User: What is the target, and where does the binder sit on it?

Reply: It is a toxin from Alphaproteobacteria, possibly just one domain of it. The binder, a nanobody, is modelled against its N-terminal strands and a neighboring helix.

User: The target sequence is: MDAFFGDFEWDSRKSEANLEKHGISFMDVLELFEAPYVTISSDRPTEVRWLAVGEVAGRVVAVVYTERSGRKRLISARMARSYEREAYYAHIGEAR

The starting nanobody, numbered sequentially rather than by an antibody scheme, is: EVQLVESGGGLVQPGGSLRLSCAASGRRFHFKSMGWFRQAPGKGRELVASISPRGDSQYYPDSVEGRFTISRDNAKRMVYLQMNSLRAEDTAVYYCAAHKRISVHATKFYWGQGTQVTVSS

A model of the two together, with the target as the first chain:
Amino acid sequence: MDAFFGDFEWDSRKSEANLEKHGISFMDVLELFEAPYVTISSDRPTEVRWLAVGEVAGRVVAVVYTERSGRKRLISARMARSYEREAYYAHIGEAR
Amino acid sequence: EVQLVESGGGLVQPGGSLRLSCAASGRRFHFKSMGWFRQAPGKGRELVASISPRGDSQYYPDSVEGRFTISRDNAKRMVYLQMNSLRAEDTAVYYCAAHKRISVHATKFYWGQGTQVTVSS
Repeated sequence: MDAFFGDFEWDSRKSEANLEKHGISFMDVLELFEAPYVTISSDRPTEVRWLAVGEVAGRVVAVVYTERSGRKRLISARMARSYEREAYYAHIGEAR
Repeated sequence: EVQLVESGGGLVQPGGSLRLSCAASGRRFHFKSMGWFRQAPGKGRELVASISPRGDSQYYPDSVEGRFTISRDNAKRMVYLQMNSLRAEDTAVYYCAAHKRISVHATKFYWGQGTQVTVSS
């Protein structure tokens, strides 16, 4: 079952599973895209995927998505790893 | 700026019905993707219905499918949520939301202040 809101879509059951596993629903993820974020190519055998790294509720989160028909299809979301956080901070240029 | 105002919440018995309305105002309100979200005490915000800009596509999660219907009247800048066969677990604050793409790399979400729905015998 495909959920959507705006330019975003996702499998609703995968969002529920992601919330259970990582404490992050795909609804929580939407706020990440309202602020600056960095996009990294995410290698997989069969399809081009992207990793967006940005903030959700003050935490740095990594979101895997694809793009199809003008929408971002959200696949997973988790807390960012250290190198992903460093890339994010370098991208936004903060002097902290 | 886009402002969203919800109305139609209240107290209703289990099995009852309510119709929520969302009035959108603001300069240059283009046909935006719209949705209804709810948040029960102590829980996260949940999408309960969404509708495409032209109203030709809708989404509902399993928890409300068959009971809730989203619709829109773009000429009046209104979005509606018809809620039937209400259950105690539907008790929550309901929010209307809109999405606007600012550019290829930027987006904006707009939220109303919410309307309380309480389902209690």

What holds them together?

Reply: The nanobody's CDR2 lies against target Met1 to Phe4, while CDR3 reaches Phe5 to Phe8 and the helix around Glu34. Framework Phe37 and Leu47 cover target Phe5, Trp10 and Met27 between them. All structures and outcomes here are computed, and none has been checked by experiment.

User: The first step mutates the nanobody with Tyr59→His, Arg101→Leu and Phe109→Ile. Tyr59 covers target Met1 to Phe4, Arg101 salt-bridges to Asp7, and Phe109 rests against Phe5, Phe8, Leu30 and Glu34. What happens to binding?

Reply: It is predicted to fall sharply, with no reliable docking arrangement. Three contact residues change together, so none can be singled out.

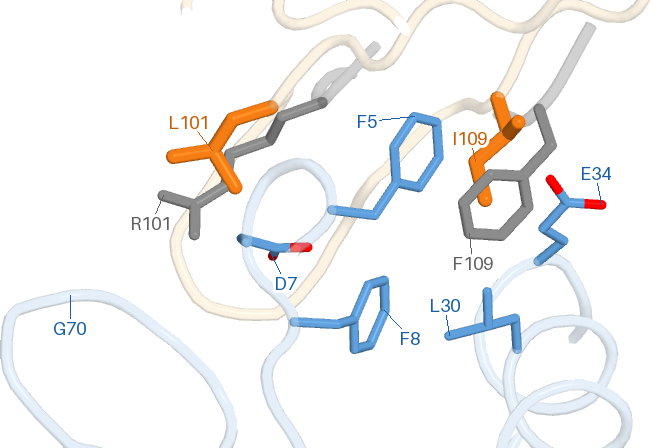
Phe109→Ile and Arg101→Leu near target Phe5, Asp7, Phe8 and Leu30, with old side chains gray, new ones orange and target residues blue. In every panel, a dashed line is a polar contact in that particular model; the discussion ignores those that don't recur across predictions.

User: Take Ser52→His, Ser57→Asp and Ala97→Phe. Ser52 grazes target Phe4, Ser57 lies against it, and Ala97 meets Phe5. Stronger or weaker?

Reply: Much weaker in the prediction, and the complex becomes uncertain. A ring at 97 might crowd Phe5, or aspartate might suit Phe4 poorly.

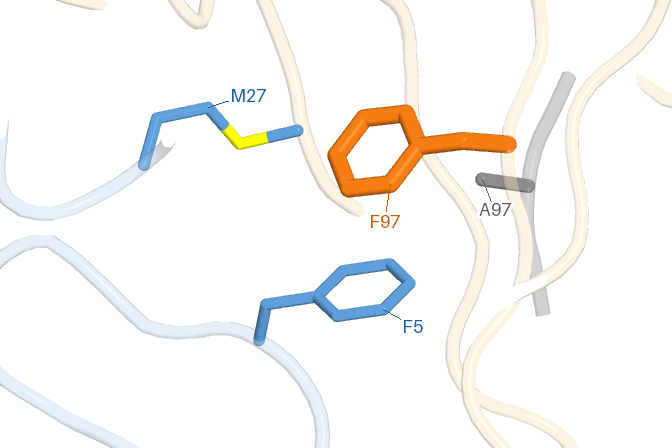
Ala97→Phe with target Phe5 and Met27.

User: Ser33 in CDR1 hydrogen-bonds to the backbone of target Gly6, and Phe109 sits among hydrophobic residues. Would Ser33→Met with Phe109→His bind any differently?

Reply: Yes, far more weakly, as modelled, with no dependable placement. Methionine cannot supply serine's hydroxyl, and histidine is more polar than phenylalanine; either could matter.

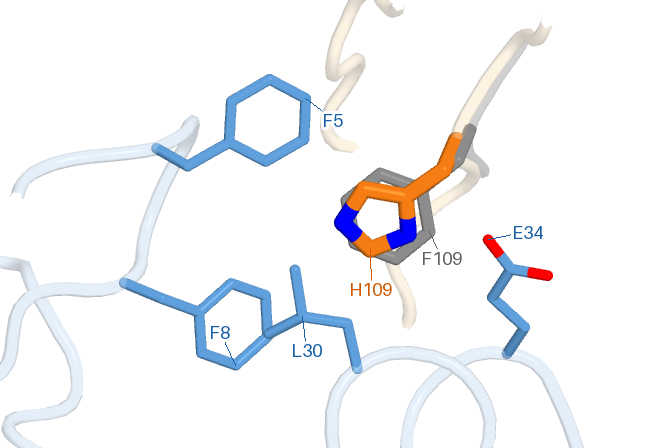
Phe109→His with target Phe5, Phe8, Leu30 and Glu34.

User: At those same positions, does Ser33→Tyr with Phe109→Met outperform the baseline?

Reply: No, it is predicted to underperform, again without a settled complex. Methionine keeps 109 hydrophobic but lacks the ring, while tyrosine may be too bulky beside target Gly6.

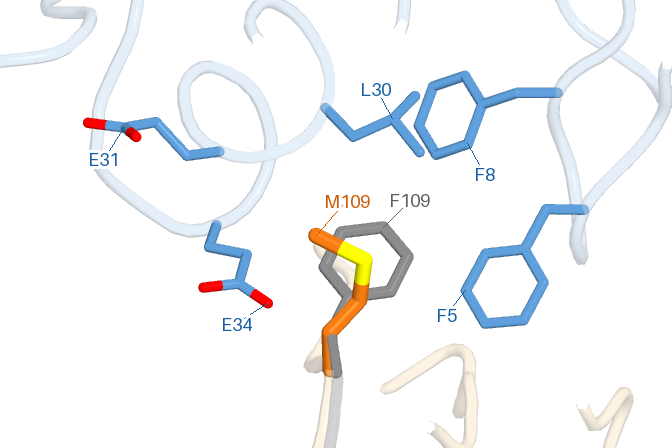
Phe109→Met with target Phe5, Phe8, Leu30 and Glu34.

User: Met34 brushes target Phe5, Ser50 touches Phe4 and hydrogen-bonds to its backbone, and Tyr59 covers the N-terminus. What is the impact of Met34→Tyr, Ser50→Met and Tyr59→Asp?

Reply: Predicted binding strength drops steeply, leaving no trustworthy contacts. Plausible causes include losing Ser50's hydroxyl and placing aspartate near target Asp2.

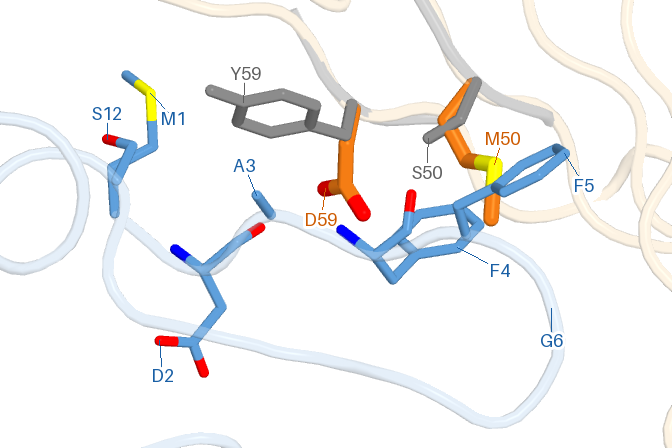
Tyr59→Asp and Ser50→Met, laid onto the earlier design's pose, with target Met1 to Gly6.

User: Ile51 only skims target Phe4, which Tyr59 packs against. Is Ile51→Gly with Tyr59→Ile beneficial, detrimental or neutral?

Reply: Strongly detrimental, by prediction, and the docking is unresolved. Glycine may loosen CDR2, or isoleucine may replace the flat ring poorly.

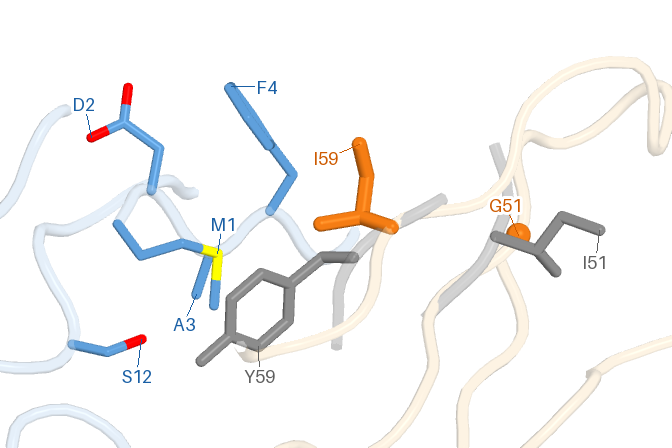
Tyr59→Ile and Ile51→Gly with target Met1 to Phe4.

User: What happens with Ser33→Met alone, at the serine bonded to target Gly6?

Reply: Predicted binding plunges, and no convincing complex forms. This mutation is damaging by itself, probably because a long side chain has little room against the target backbone.

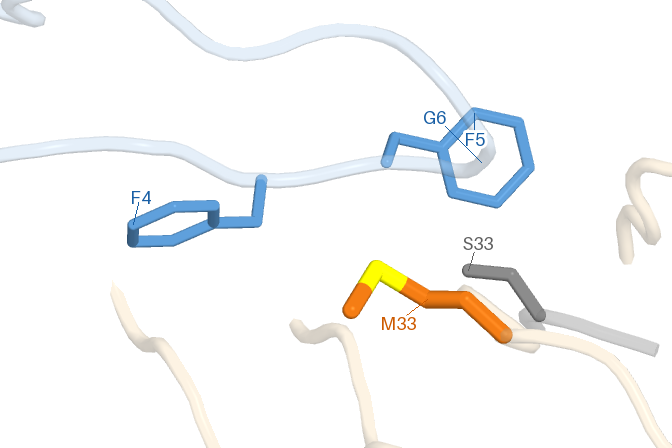
Ser33→Met with target Phe4, Phe5 and Gly6.

User: And Tyr59→His alone, replacing the ring over target Met1 to Phe4: stronger or weaker?

Reply: Neither; the prediction is comparable. His59 keeps only Phe4, and the nanobody loses a few other contacts, including Ser33's hydrogen bond. A ring on Phe4 may be enough, and the first step's drop seemingly needs its other mutations. The baseline remains the starting design.

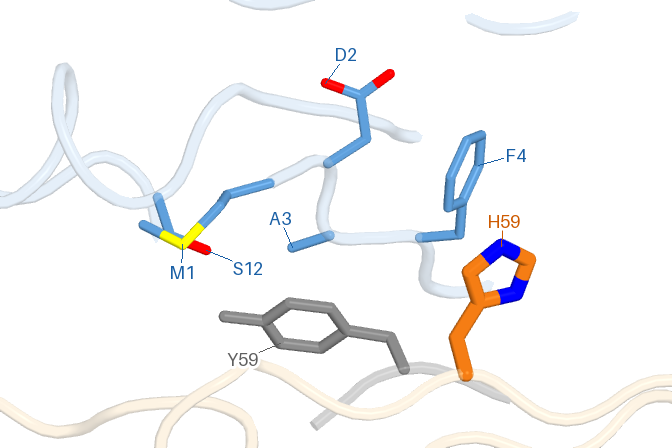
Tyr59→His with target Met1 to Phe4.

User: Ala106 in CDR3 has no lasting contact with the target. Would Ala106→Arg change binding?

Reply: Yes, it is expected to bind more strongly. Arg106 hydrogen-bonds to the backbone of target Glu34 and lies against Ala35. Nanobody Val104, His105 and Thr107 gain backbone hydrogen bonds with target Lys72, Tyr37 and Phe33, respectively, suggesting that the whole loop settles into place. This becomes the baseline.

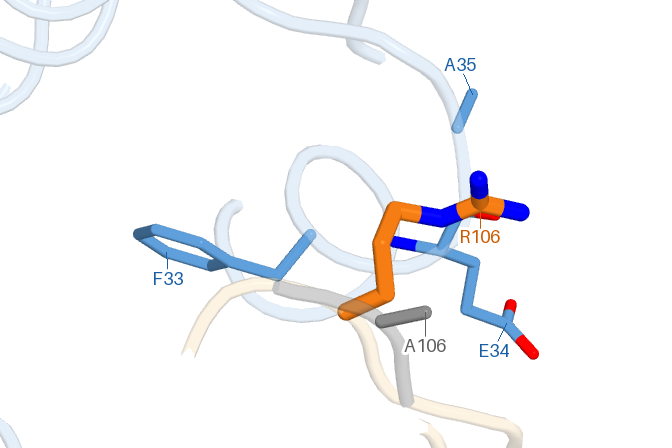
Ala106→Arg with target Phe33, Glu34 and Ala35.

User: Does Ser50→Gly, at the CDR2 serine bonded to target Phe4's backbone, outperform that baseline?

Reply: No, it underperforms badly in the model. Gly50 makes no stable contact, and nanobody Ser33 and Ser57 lose their holds on target Gly6 and Phe4. The hydroxyl appears to anchor this stretch of the interface.

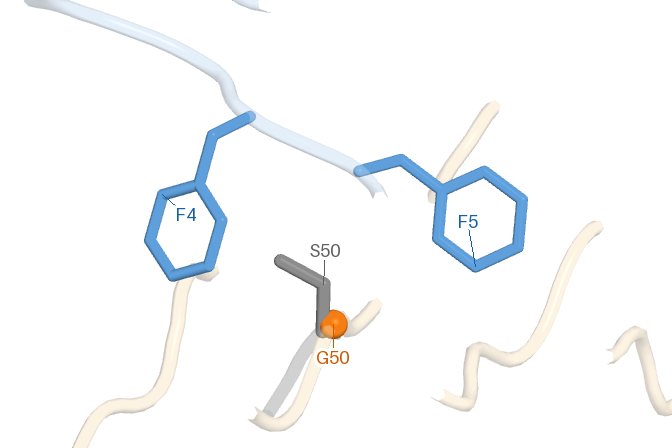
Ser50→Gly with target Phe4 and Phe5.

User: His99 in CDR3 lies against target Phe5, Gly6 and Asp7. What is the impact of His99→Trp?

Reply: Computed binding strength decreases greatly, with no clear placement. The double ring is probably too large for this spot.

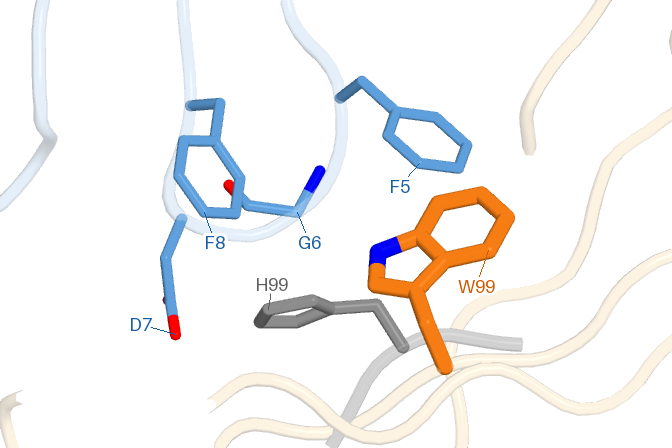
His99→Trp with target Phe5 to Phe8.

User: Consider His99→Ser at that same spot, plus Lys32→Asn, where the lysine makes no regular contact. Which label fits?

Reply: Beneficial, as predicted, and both carry forward. Ser99 touches only target Phe5, and Asn32 stays unengaged. Nanobody His105 gains packing against target Tyr37, while Val104 loses its bond to Lys72. Less bulk at 99 may ease crowding, consistent with the tryptophan result, but Asn32 could also contribute.

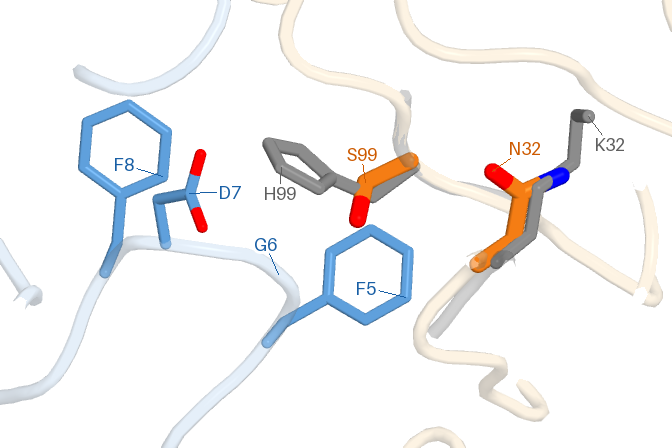
His99→Ser and Lys32→Asn with target Phe5 to Phe8.

User: Ser33 bonds to target Gly6, Ser52 grazes Phe4, and Lys108 skims Glu34. What happens with Ser33→Gly, Ser52→Arg and Lys108→Arg?

Reply: Predicted binding goes up, making this the baseline. Arg52 lies against target Phe4 and Arg71, salt-bridges to Glu9 and hydrogen-bonds to Gly6's backbone, despite Arg71's like charge. Gly33 and Arg108 touch only lightly. Arginine may take over Ser33's bond while glycine leaves it room, though the mutations are not separated.

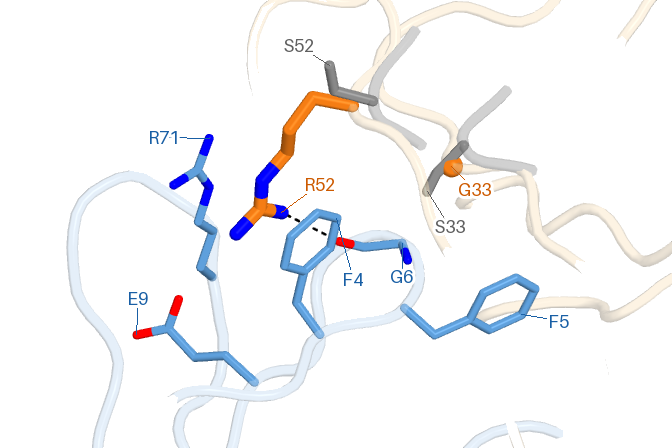
Ser52→Arg and Ser33→Gly with target Phe4, Gly6, Glu9 and Arg71.

User: Met34 brushes target Phe5, while His105 rests on Tyr37 and bonds to it through the backbone. Is Met34→Tyr with His105→Glu stronger or weaker?

Reply: Neither, by prediction, so the baseline stands. Tyr34 remains peripheral and Glu105 keeps both contacts, plausibly because a backbone bond needs no particular side chain.

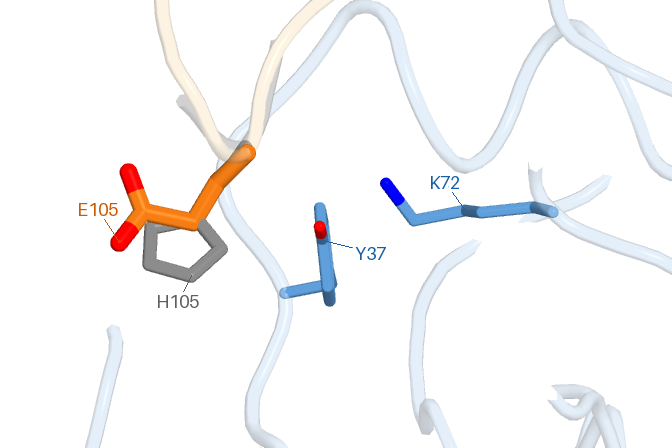
His105→Glu with target Tyr37 and Lys72.

User: Gln58 in CDR2 hardly reaches target Phe4. Would Gln58→Thr bind any differently?

Reply: Essentially no differently in the model, and it is not kept. Threonine is just as marginal, so this side chain probably contributes little.

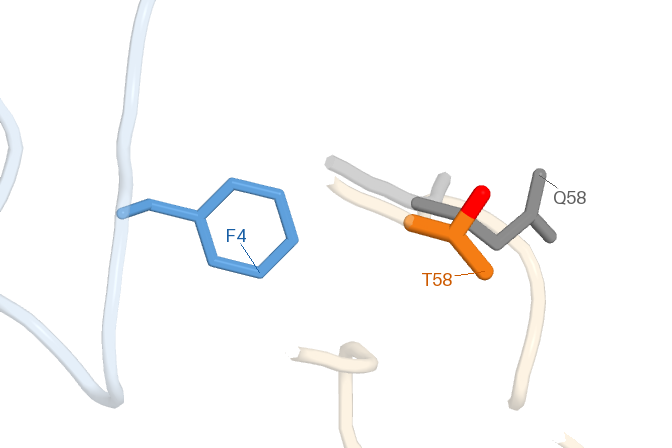
Gln58→Thr with target Phe4.

User: Phe31 has no consistent target contact, while Arg101 salt-bridges to target Asp7 and bonds to Gly70's backbone. Does Phe31→Leu with Arg101→Ser outperform the baseline?

Reply: No, they are predicted to perform alike, and neither mutation is kept. Leu31 stays unengaged. Ser101 loses Gly70 but hydrogen-bonds to Asp7, so a neutral polar partner may suffice.

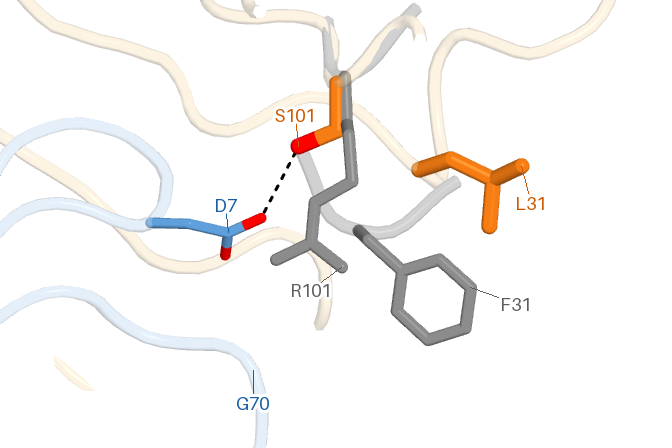
Arg101→Ser and Phe31→Leu with target Asp7 and Gly70.

User: Ala98 and Val104 make only glancing contact with target Phe5 and Lys72, respectively. What is the impact of Ala98→Phe and Val104→Lys?

Reply: Predicted binding strength is about unchanged, as is the baseline. Phe98 still only grazes Phe5, suggesting it points away. Lys104 gains a backbone hydrogen bond to Lys72, which brings no evident benefit.

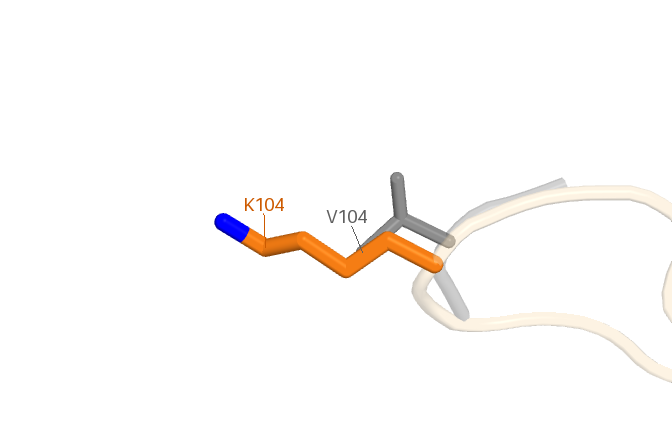
Val104→Lys, with no target residue close enough to be drawn.

User: Which label fits Met34→Tyr alone, at the methionine brushing target Phe5?

Reply: Neutral, as computed, and it is not adopted. Tyrosine makes the same faint contact. That points to Ser50→Met or Tyr59→Asp in the earlier triple mutant's drop, although the baseline has since changed.

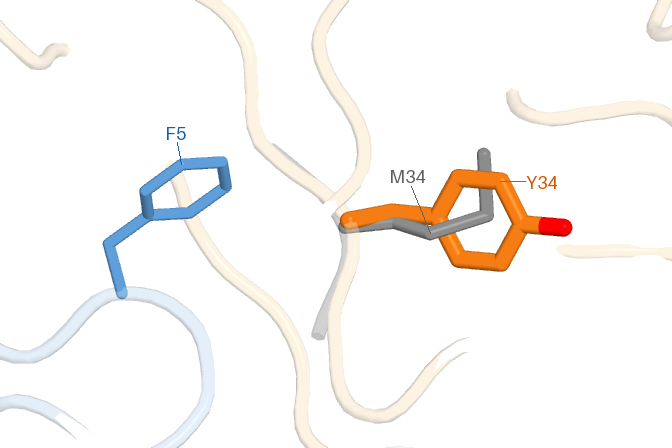
Met34→Tyr with target Phe5.

User: What happens with Arg101→Lys, at the arginine engaging target Asp7 and Gly70?

Reply: Predicted binding stays put, and arginine is retained. Lysine keeps both the salt bridge and the hydrogen bond, apparently doing the same job.

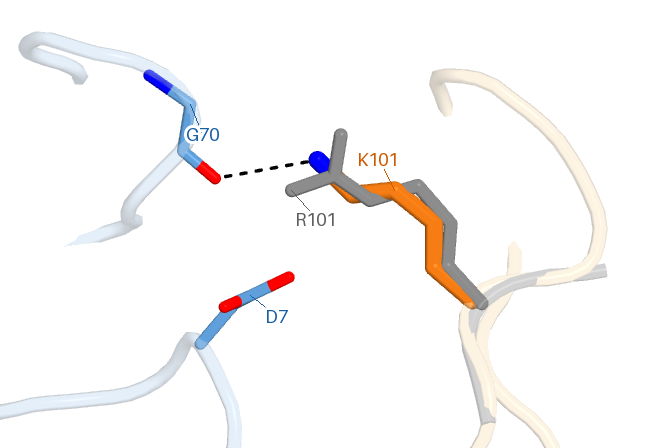
Arg101→Lys with target Asp7 and Gly70.

User: Which design comes out best overall?

Reply: The one carrying Lys32→Asn, Ser33→Gly, Ser52→Arg, His99→Ser, Ala106→Arg and Lys108→Arg. It is predicted to bind far better than the start, with a confidently modelled interface.

Its sequence is: EVQLVESGGGLVQPGGSLRLSCAASGRRFHFNGMGWFRQAPGKGRELVASIRPRGDSQYYPDSVEGRFTISRDNAKRMVYLQMNSLRAEDTAVYYCAASKRISVHRTRFYWGQGTQVTVSS

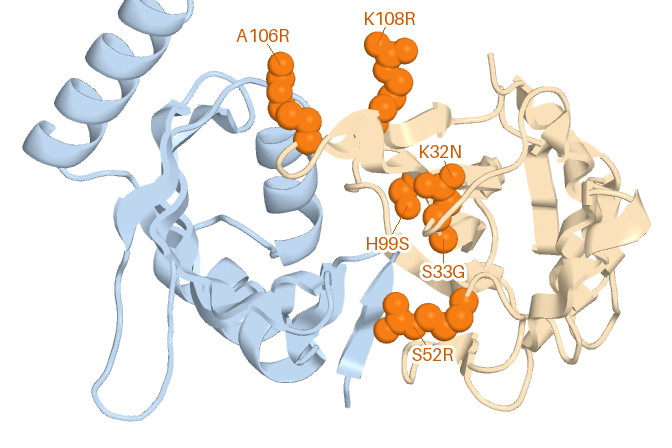
The whole final complex, with the target pale blue, the binder pale orange and side chains that differ from the start as orange spheres.

User: So what does this target want from a binder?

Reply: The predictions favor covering its hydrophobic residues while hydrogen-bonding to its exposed backbone. Nanobody Phe37, Leu47, Ala97 and Phe109 provide the cover around target Phe5, Phe8, Trp10, Met27 and Leu30. Every variant replacing Phe109 fares worse, though always alongside other mutations. Against target Phe4, the predictions favor serine at 50 and a ring at 59.

They also favor arginine at 106, reaching target Glu34's backbone, and arginine at 52, reaching Gly6 and Glu9, in combination with Gly33 and Arg108. Position 101 accepts arginine, lysine or serine as a partner for target Asp7.

Small side chains suit nanobody positions 33 and 99, beside target Phe5 and Gly6. The clearest things to avoid, by these predictions, are adding bulk at either one and removing Ser50's hydroxyl.